# A helical minibinder on an anti-sigma factor antagonist

The surface this binder covers is a mostly helical face of an anti-sigma factor antagonist from a candidate division KSB1 bacterium. It offers aliphatic and aromatic side chains, an arginine and an acidic rim. The 69-residue minibinder meets it with two helices and the loop between them. Every structure and binding outcome here comes from computation, and none has been measured.

Target sequence: MQLIANTAEGITTLNLHGKLDSFTSNRLQEELLGLLVEGARKVIVDFSQVDYISSAGIRVFYVAAQRLEEISGRMVFCALPPHVKKIFDIVDMSSEFKIFATPGEAFRHLREEVS

Starting binder sequence: DEESEEEVRELIKLLLVIIARLIRKGYSAEEIEEKLKRILRFGDFSEEEREYFRELLRRFRRAFRRRRQ

Here is the predicted structure of the unmutated complex.
């Protein structure tokens, strides 16, 4: 699993590649925490290249999204493959967090959001 | 066997995080129970995972019943 982060206009986009299992989820959690410590507050997570996500991977994003809300930030998700979207729907992440079809829609949403 | 136990552990951790958030957002115990039942019903879980999930539900119901009294 690889994570590539790019920031524009105060919005950080995370591009994930590969599988999110118990092992890779620990690394992801550490990287996400690092971004928050460095000041990231508006975060887009792009799932277009994600092959698989486990309960551990879901939990990492659930906790990170909630942490961002607590510090007046926002995490949103985009480009979920059908199998990932199904899991998000089942665990109720789709109703608790915002999901967009494309990173462009997610970016516009976060850019237009007022505090 | 050990992989299966780790998968169950991670599922339970996820469910506890979900429950905690729903409580914090003011969902009723009944609403939370219905959401958990939906997850169990529609999720793609092993029989071992389902058994631990059912035990979590039983414990949640006991706490809910106690609060109503």
């Amino acid at each position: 699993m690889q994570l590539i982060a790019n920031t524009a206009e105060g919005i950080t986009t995370l591009n994930l590649h590969g599988k999110l299992d118990s092992f890779t989820s620990n690394r992801l959690q550490e990287e996400l925490l690092g971004l928050l410590v460095e000041g990231a507050r508006k975060v887009i997570v792009d799932f277009s290249q994600v092959d698989y996500i486990s309960s551990a991977g879901i939990r990492v994003f659930y906790v990170a999204a909630q942490r961002l809300e607590e510090i007046s930030g926002r995490m949103v998700f985009c480009a979920l493959p059908p199998h990932v979207k199904k899991i998000f729907d089942i665990v109720d992440m789709s109703s608790e967090f915002k999901i967009f079809a494309t990173p462009g829609e997610a970016f516009r949403h976060l850019r237009e959001e007022v505090s | 066997d050990e992989e299966s136990e780790e998968e169950v552990r991670e599922l339970i951790k996820l469910l506890l995080v979900i429950i905690a958030r729903l409580i914090r957002k003011g969902y009723s115990a009944e609403e939370i129970e219905e959401k958990l039942k939906r997850i169990l019903r529609f999720g793609d879980f092993s029989e071992e995972e389902r058994e631990y999930f059912r035990e979590l539900l039983r414990r949640f119901r006991r706490a809910f019943r106690r609060r109503r009294q």

Each mutant carries one or two swaps in the binder and is compared with the working design, the best so far, which is initially the starting sequence.

## The first helix, from Arg59 to Glu96 of the target

The first mutant has glutamate in place of Lys13 and phenylalanine in place of Leu22, and its predicted binding is about the same. Lys13 lies against the like-charged Arg59 of the target, and glutamate turns that encounter into a salt bridge. However, the binder's Glu10 gives up its own bridge to Arg59 and hydrogen-bonds to the target's Ser22, so one ion pair may simply replace another. Phe22 rests against the target's Asp92 and Glu96, where leucine only grazes Glu96. Neither swap is kept.

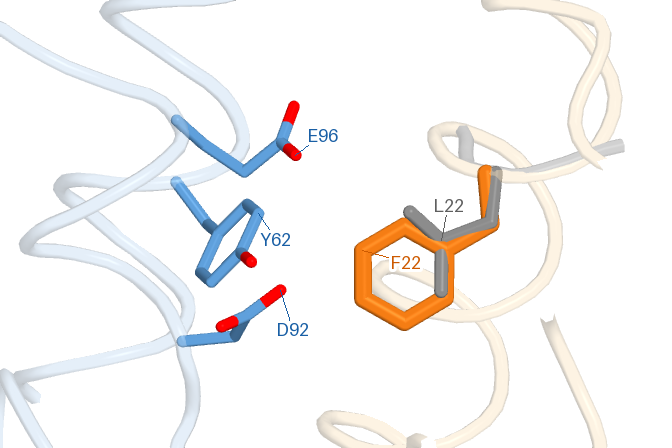
Phenylalanine in place of Leu22, with the old side chain gray, the new one orange and the target's Tyr62, Asp92 and Glu96 blue. Dashes in these pictures mark polar contacts in a single prediction; a bond that most other predictions lack is treated as absent in the text.

With lysine in place of Glu10 and arginine in place of Leu14, the binder is predicted to bind far more weakly. In the working design, Glu10 touches the target's Ala56 and pairs with Arg59, while Leu14 nestles against Ser55, Ile58 and Arg59. The mutant cannot be placed reliably, so its contacts are unknown. Adding positive charges beside Arg59, one at a hydrophobic position, is a plausible cause.

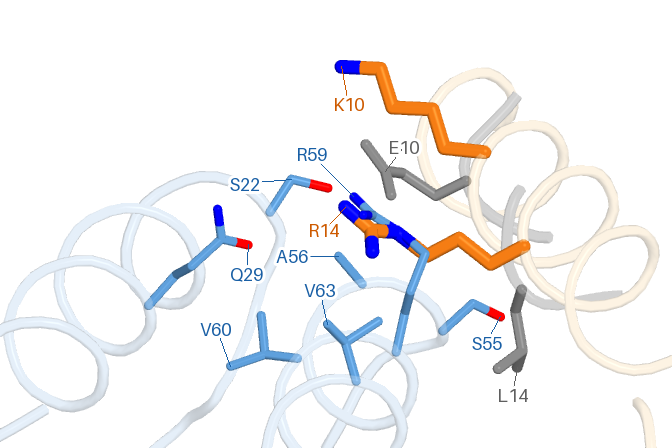
Lysine in place of Glu10 and arginine in place of Leu14, laid onto the earlier design's pose near the target's Ser55, Ala56 and Arg59.

Lysine in place of Val17, together with isoleucine in place of Arg21, makes predicted binding much weaker. Val17 sits among the target's Arg59, Tyr62 and Val63. Arg21 runs along Tyr62 and Phe97 and forms salt bridges with Glu69 and Glu96. No dependable binding mode emerges for the mutant, perhaps because it puts a charge in a largely nonpolar spot while removing one that suits the acidic rim.

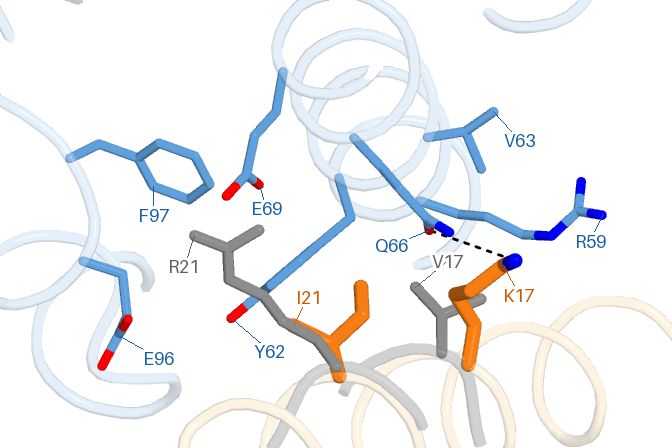
Lysine in place of Val17 and isoleucine in place of Arg21, with the target's Arg59, Tyr62, Val63, Glu69 and Glu96.

## The acidic rim and its neighbors

A mutant with tryptophan in place of Leu22 and phenylalanine in place of Tyr27 is predicted to bind worse. Trp22 leans on the target's Asp92 instead of brushing Glu96. In the binder's loop, Tyr27 hydrogen-bonds to Glu96, whereas phenylalanine lacks the hydroxyl and finds no lasting contact. Either the lost bond or a bulky ring beside a carboxylate could be responsible.

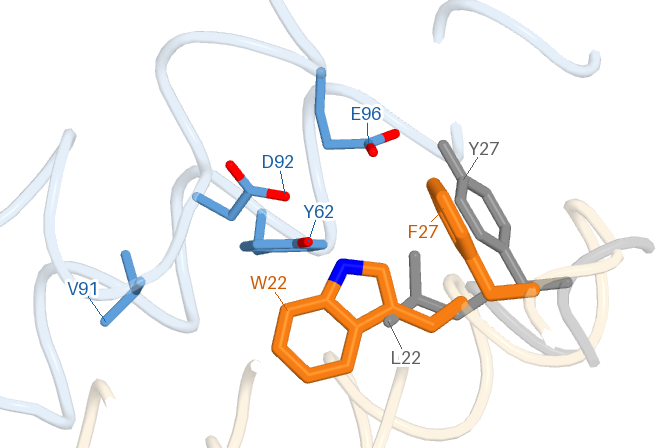
Tryptophan in place of Leu22 and phenylalanine in place of Tyr27, near the target's Asp92 and Glu96.

Alanine in place of Gly43, in the loop after the second helix, gives weaker predicted binding. Both residues only skim the target's Ile90, so the contacts offer no explanation. Glycine may permit a backbone shape that alanine finds harder to adopt.

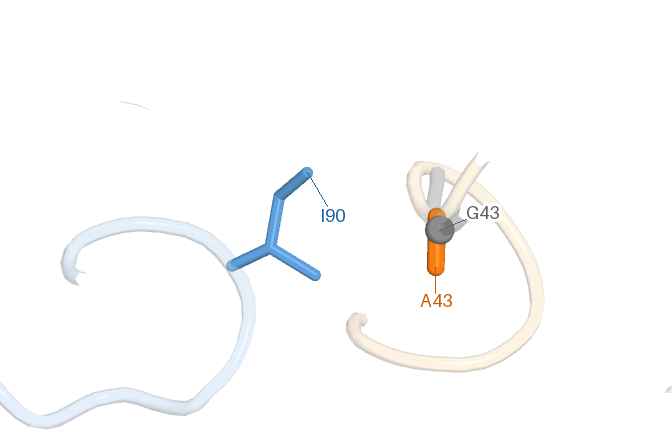
Alanine in place of Gly43, beside the target's Ile90.

Glutamine in place of Lys13 and tyrosine in place of Arg21 leave predicted binding essentially unchanged. Gln13 removes the like-charge encounter with the target's Arg59 but hardly reaches that residue, and the binder's Glu10 again trades Arg59 for the target's Ser22. Tyr21 forfeits arginine's salt bridges and spreads its ring against the target's Tyr62, Gln66, Glu96 and Phe97. The binder's Lys25 takes over the pairing with Glu69.

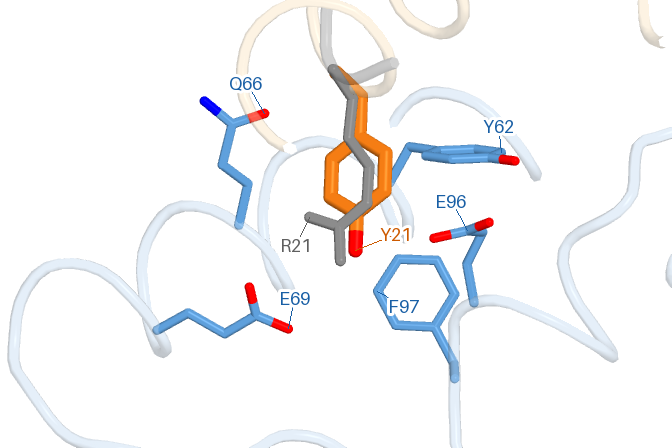
Tyrosine in place of Arg21, among the target's Tyr62, Gln66, Glu69, Glu96 and Phe97.

On its own, tyrosine in place of Arg21 is also predicted to bind about as well as the working design. The ring has the same neighbors, and the binder's Lys25 again bridges to the target's Glu69. In this setting, aromatic contact and a substitute ion pair seem to make up for arginine. The comparison also suggests that Gln13 has little effect. Arg21 stays.

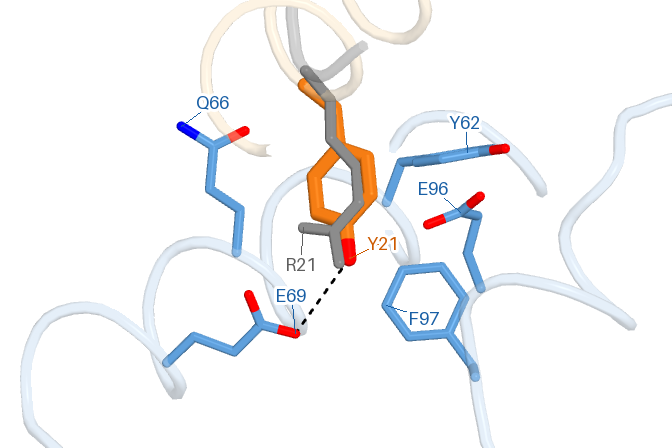
The single swap of tyrosine in place of Arg21, with the target's Tyr62, Gln66, Glu69, Glu96 and Phe97.

The mutant with tyrosine in place of Leu22 and lysine in place of Arg38 is predicted to bind more weakly. Tyr22 goes beyond leucine's light touch, lying against the target's Asp92 and Glu96 and hydrogen-bonding to Asp92. Position 38, on the second helix, has no persistent target contact with either side chain. These contacts do not account for the decline, a reminder that an extra hydrogen bond guarantees nothing.

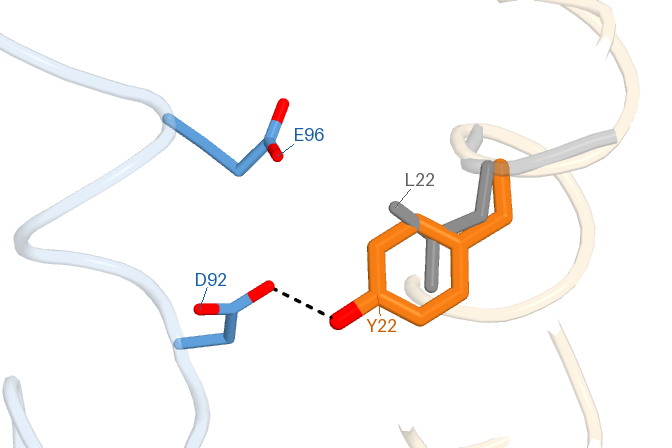
Tyrosine in place of Leu22, next to the target's Asp92 and Glu96.

## Along the length of the first helix

Predicted binding is far weaker with tyrosine in place of Leu14 and threonine in place of Arg24. Leu14 fits against the target's Ser55, Ile58 and Arg59, while Arg24 lies along Gln66 and hydrogen-bonds to it. The mutant's position on the target is too uncertain to interpret. Tyrosine may be too large for leucine's niche, and threonine is short and less suited to a helix.

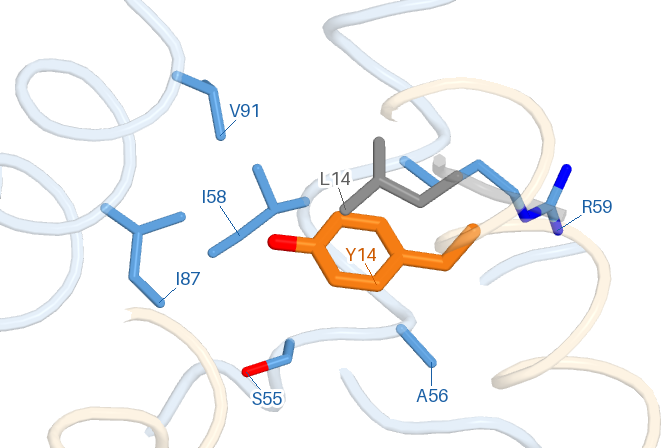
Tyrosine in place of Leu14, with the target's Ser55, Ile58, Arg59, Ile87 and Val91.

When lysine in place of Glu6 accompanies phenylalanine in place of Tyr27, the binder is predicted to bind worse. Lys6 settles against the target's Ser22, which glutamate scarcely reaches. Phe27 loses the hydrogen bond to the target's Glu96 and keeps only a glancing contact. Both mutants containing Phe27 fall behind, which casts suspicion on that swap, although it is never tested alone. The starting sequence remains the working design.

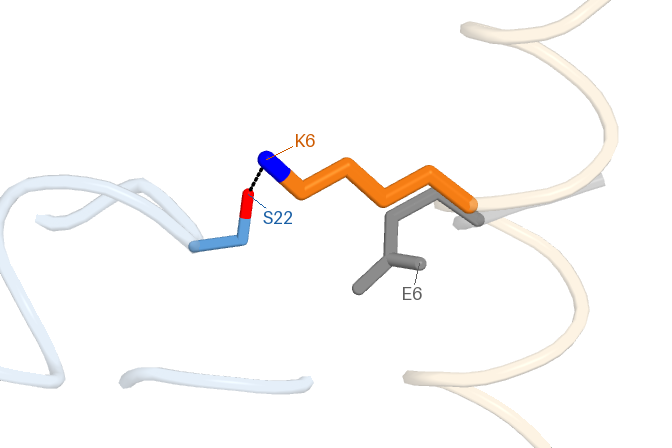
Lysine in place of Glu6, beside the target's Ser22.

## The target's stretch from Asp89 to Glu96

With lysine in place of Phe42, on the second helix, the binder is predicted to bind more tightly. Phenylalanine makes only marginal contact with the target's Ile90. Lysine rests against Ile90 and hydrogen-bonds to the backbone of Asp89. Its flexible carbon chain and polar tip apparently suit this edge better than a rigid ring does. This mutant becomes the working design.

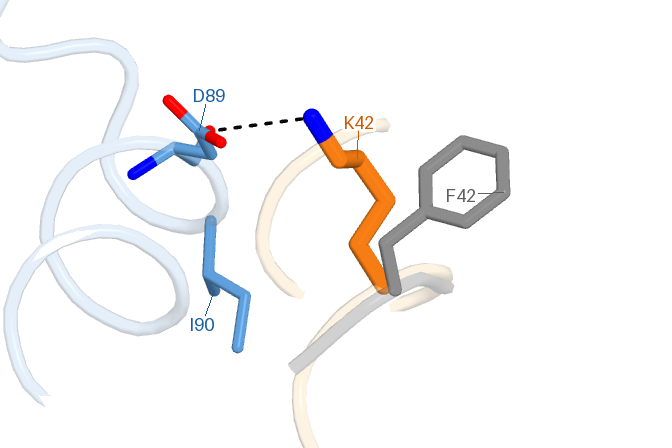
Lysine in place of Phe42, with the target's Asp89 and Ile90.

Leucine in place of Ile18 and threonine in place of Lys42 produce much weaker predicted binding. Leu18 touches the target's Tyr62 just as isoleucine does, and the binder's Lys25 gains a salt bridge to Glu96. The short Thr42, however, loses the bond to the target's Asp89 and most of the contact with Ile90. That loss probably contributes, though the altered shape at position 18 may matter too.

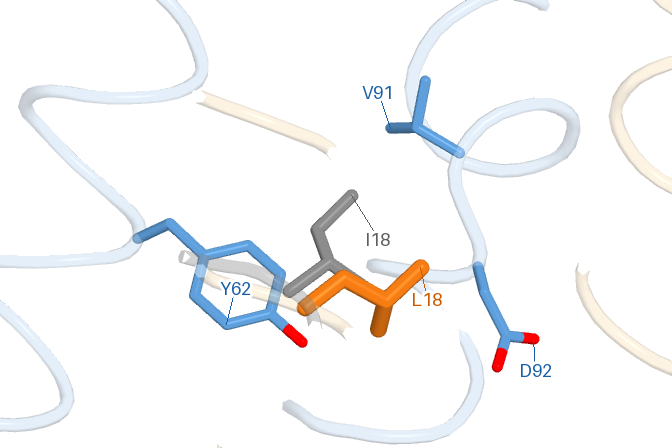
Leucine in place of Ile18, near the target's Tyr62, Val91 and Asp92.

Isoleucine in place of Tyr27 makes no appreciable difference to predicted binding. In the working design, tyrosine both touches and hydrogen-bonds to the target's Glu96. Isoleucine has no stable contact, but the binder's Lys25 forms a salt bridge with Glu96 and may compensate. Tyrosine's bond is therefore dispensable here, and its loss may not fully explain the phenylalanine mutants. Tyr27 is retained.

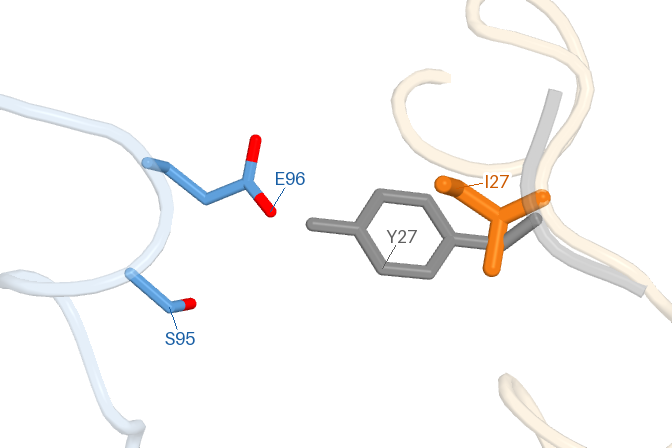
Isoleucine in place of Tyr27, near the target's Ser95 and Glu96.

## The first helix, from Ser22 to Phe97 of the target

A mutant carrying isoleucine in place of Leu14 and phenylalanine in place of Arg21 is predicted to bind far worse. The binder shifts on the target. Leu14 contacts the target's Ser55, Ile58, Arg59 and Tyr62, whereas Ile14 keeps Ser55 and Ile58 and exchanges the others for Val91. Phe21 holds on to Tyr62 alone, losing arginine's salt bridges, its contact with Phe97 and its hydrogen bond to the Glu96 backbone. The binder's Glu10 moves from the target's Ala56 and Arg59 to Ser54 and the Ser55 backbone, and its Leu11 meets Ile90. Together, the swaps seem to unseat the helix.

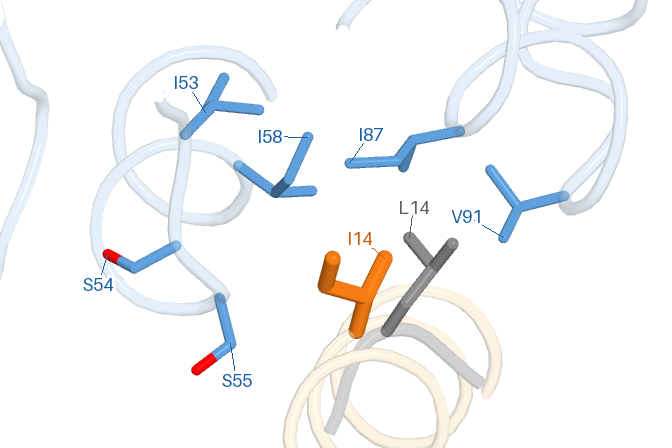
Isoleucine in place of Leu14, with the old binder laid onto the new pose, near the target's Ser55, Ile58 and Val91.

Arginine in place of Glu6 and aspartate in place of Glu10 give stronger predicted binding. Arg6 lies against the target's Ser22 and Phe23, where glutamate only brushes Ser22. The shorter Asp10 keeps the contact with the target's Ala56 but no longer bridges to Arg59. Arginine's long chain and flat tip suit an aromatic neighbor and may outweigh the lost bridge, although neither swap is tested separately. Both join Lys42 in the working design.

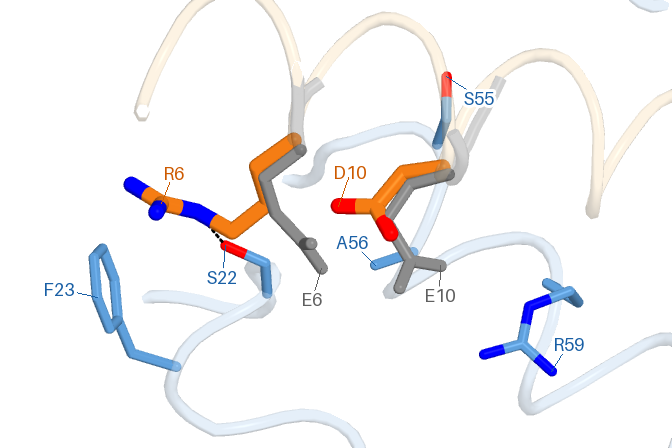
Arginine in place of Glu6 and aspartate in place of Glu10, with the target's Ser22, Phe23, Ala56 and Arg59.

In this background, tyrosine in place of Arg21 is predicted to bind more weakly. The ring contacts the target's Tyr62, Gln66, Glu69, Glu96 and Phe97 and hydrogen-bonds to Glu69, but arginine's salt bridges and its bond to the Glu96 backbone disappear. The binder's Arg24 also loses its hydrogen bond to Gln66, while its Val17 gains contact with Val63 and its Lys35 pairs with Glu96. Arginine's backbone bond is absent from the starting design, so there may now be more to lose than when this swap was neutral.

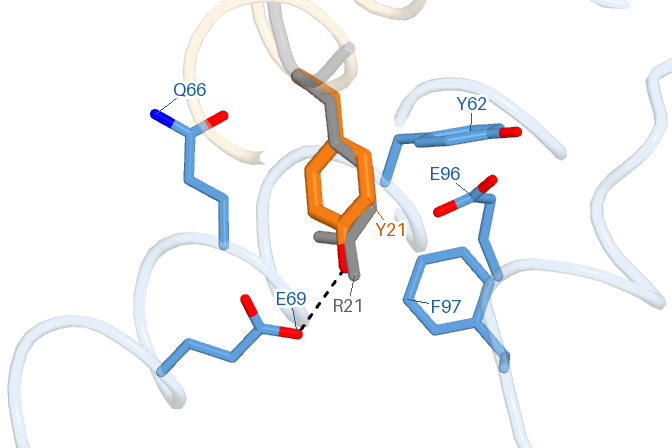
Tyrosine in place of Arg21, surrounded by the target's Tyr62, Gln66, Glu69, Glu96 and Phe97.

Combining tyrosine in place of Arg21 with leucine in place of Arg24 yields predicted binding level with the working design. Tyr21 again lacks arginine's polar links and lies against the target's Tyr62, Ala65, Gln66, Glu96 and Phe97. Leu24 exchanges the hydrogen bond to Gln66 for close contact with Gln66 and Glu69. The binder's Val17 reaches the target's Val63, and its Lys35 links to Ser95 and Glu96. Leucine appears to offset the cost of tyrosine, perhaps by fitting better beside the ring, but the pair is not adopted.

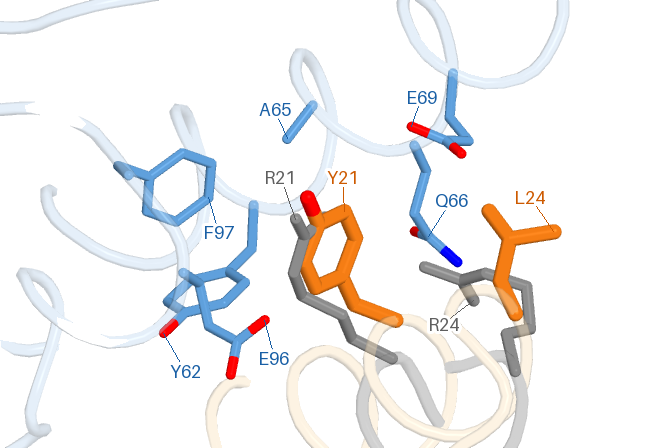
Tyrosine in place of Arg21 and leucine in place of Arg24, with the target's Tyr62, Ala65, Gln66, Glu69 and Glu96.

## The interface as a whole

The best design has arginine in place of Glu6, aspartate in place of Glu10 and lysine in place of Phe42. It is predicted to bind far better than the starting design, with a confidently modelled interface.

Final binder sequence: DEESEREVRDLIKLLLVIIARLIRKGYSAEEIEEKLKRILRKGDFSEEEREYFRELLRRFRRAFRRRRQ

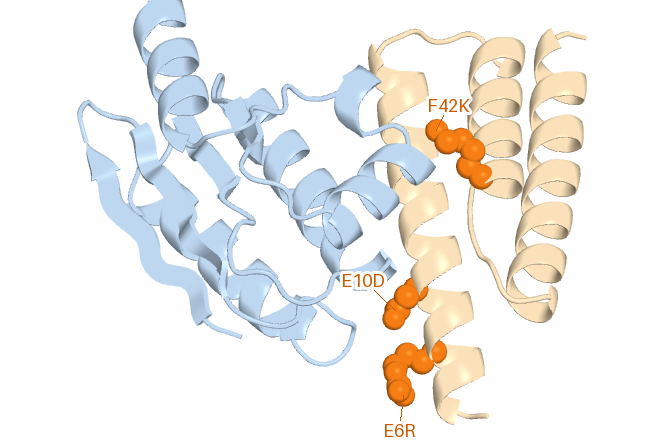
The whole final complex, with the target pale blue, the binder pale orange and the side chains that differ from the start as orange spheres.

At the center, the predictions favor the binder's aliphatic Leu14, Val17 and Ile18 against the target's patch around Ile58, Arg59 and Tyr62. Every mutant altering them is predicted to bind far worse, though each also carries a second swap. Charge, added bulk and even altered branching are best avoided there.

Toward the acidic rim, the predictions favor long basic side chains on the binder: Arg21 for the target's Glu69 and Glu96, Lys25 for Glu69 and Lys35 for Asp92. Tyrosine can stand in at position 21, depending on its neighbors. Aromatic swaps at position 22 and relief of the like charge at position 13 bring no predicted gain in the pairs tried, and Gly43 is best left alone.

The predicted gains come at the edges, from side chains long enough to engage surface that the starting residues only skim. The models favor Lys42 reaching the target's Ile90 and the Asp89 backbone, and Arg6 lying against Ser22 and Phe23, accompanied by Asp10 beside Ala56.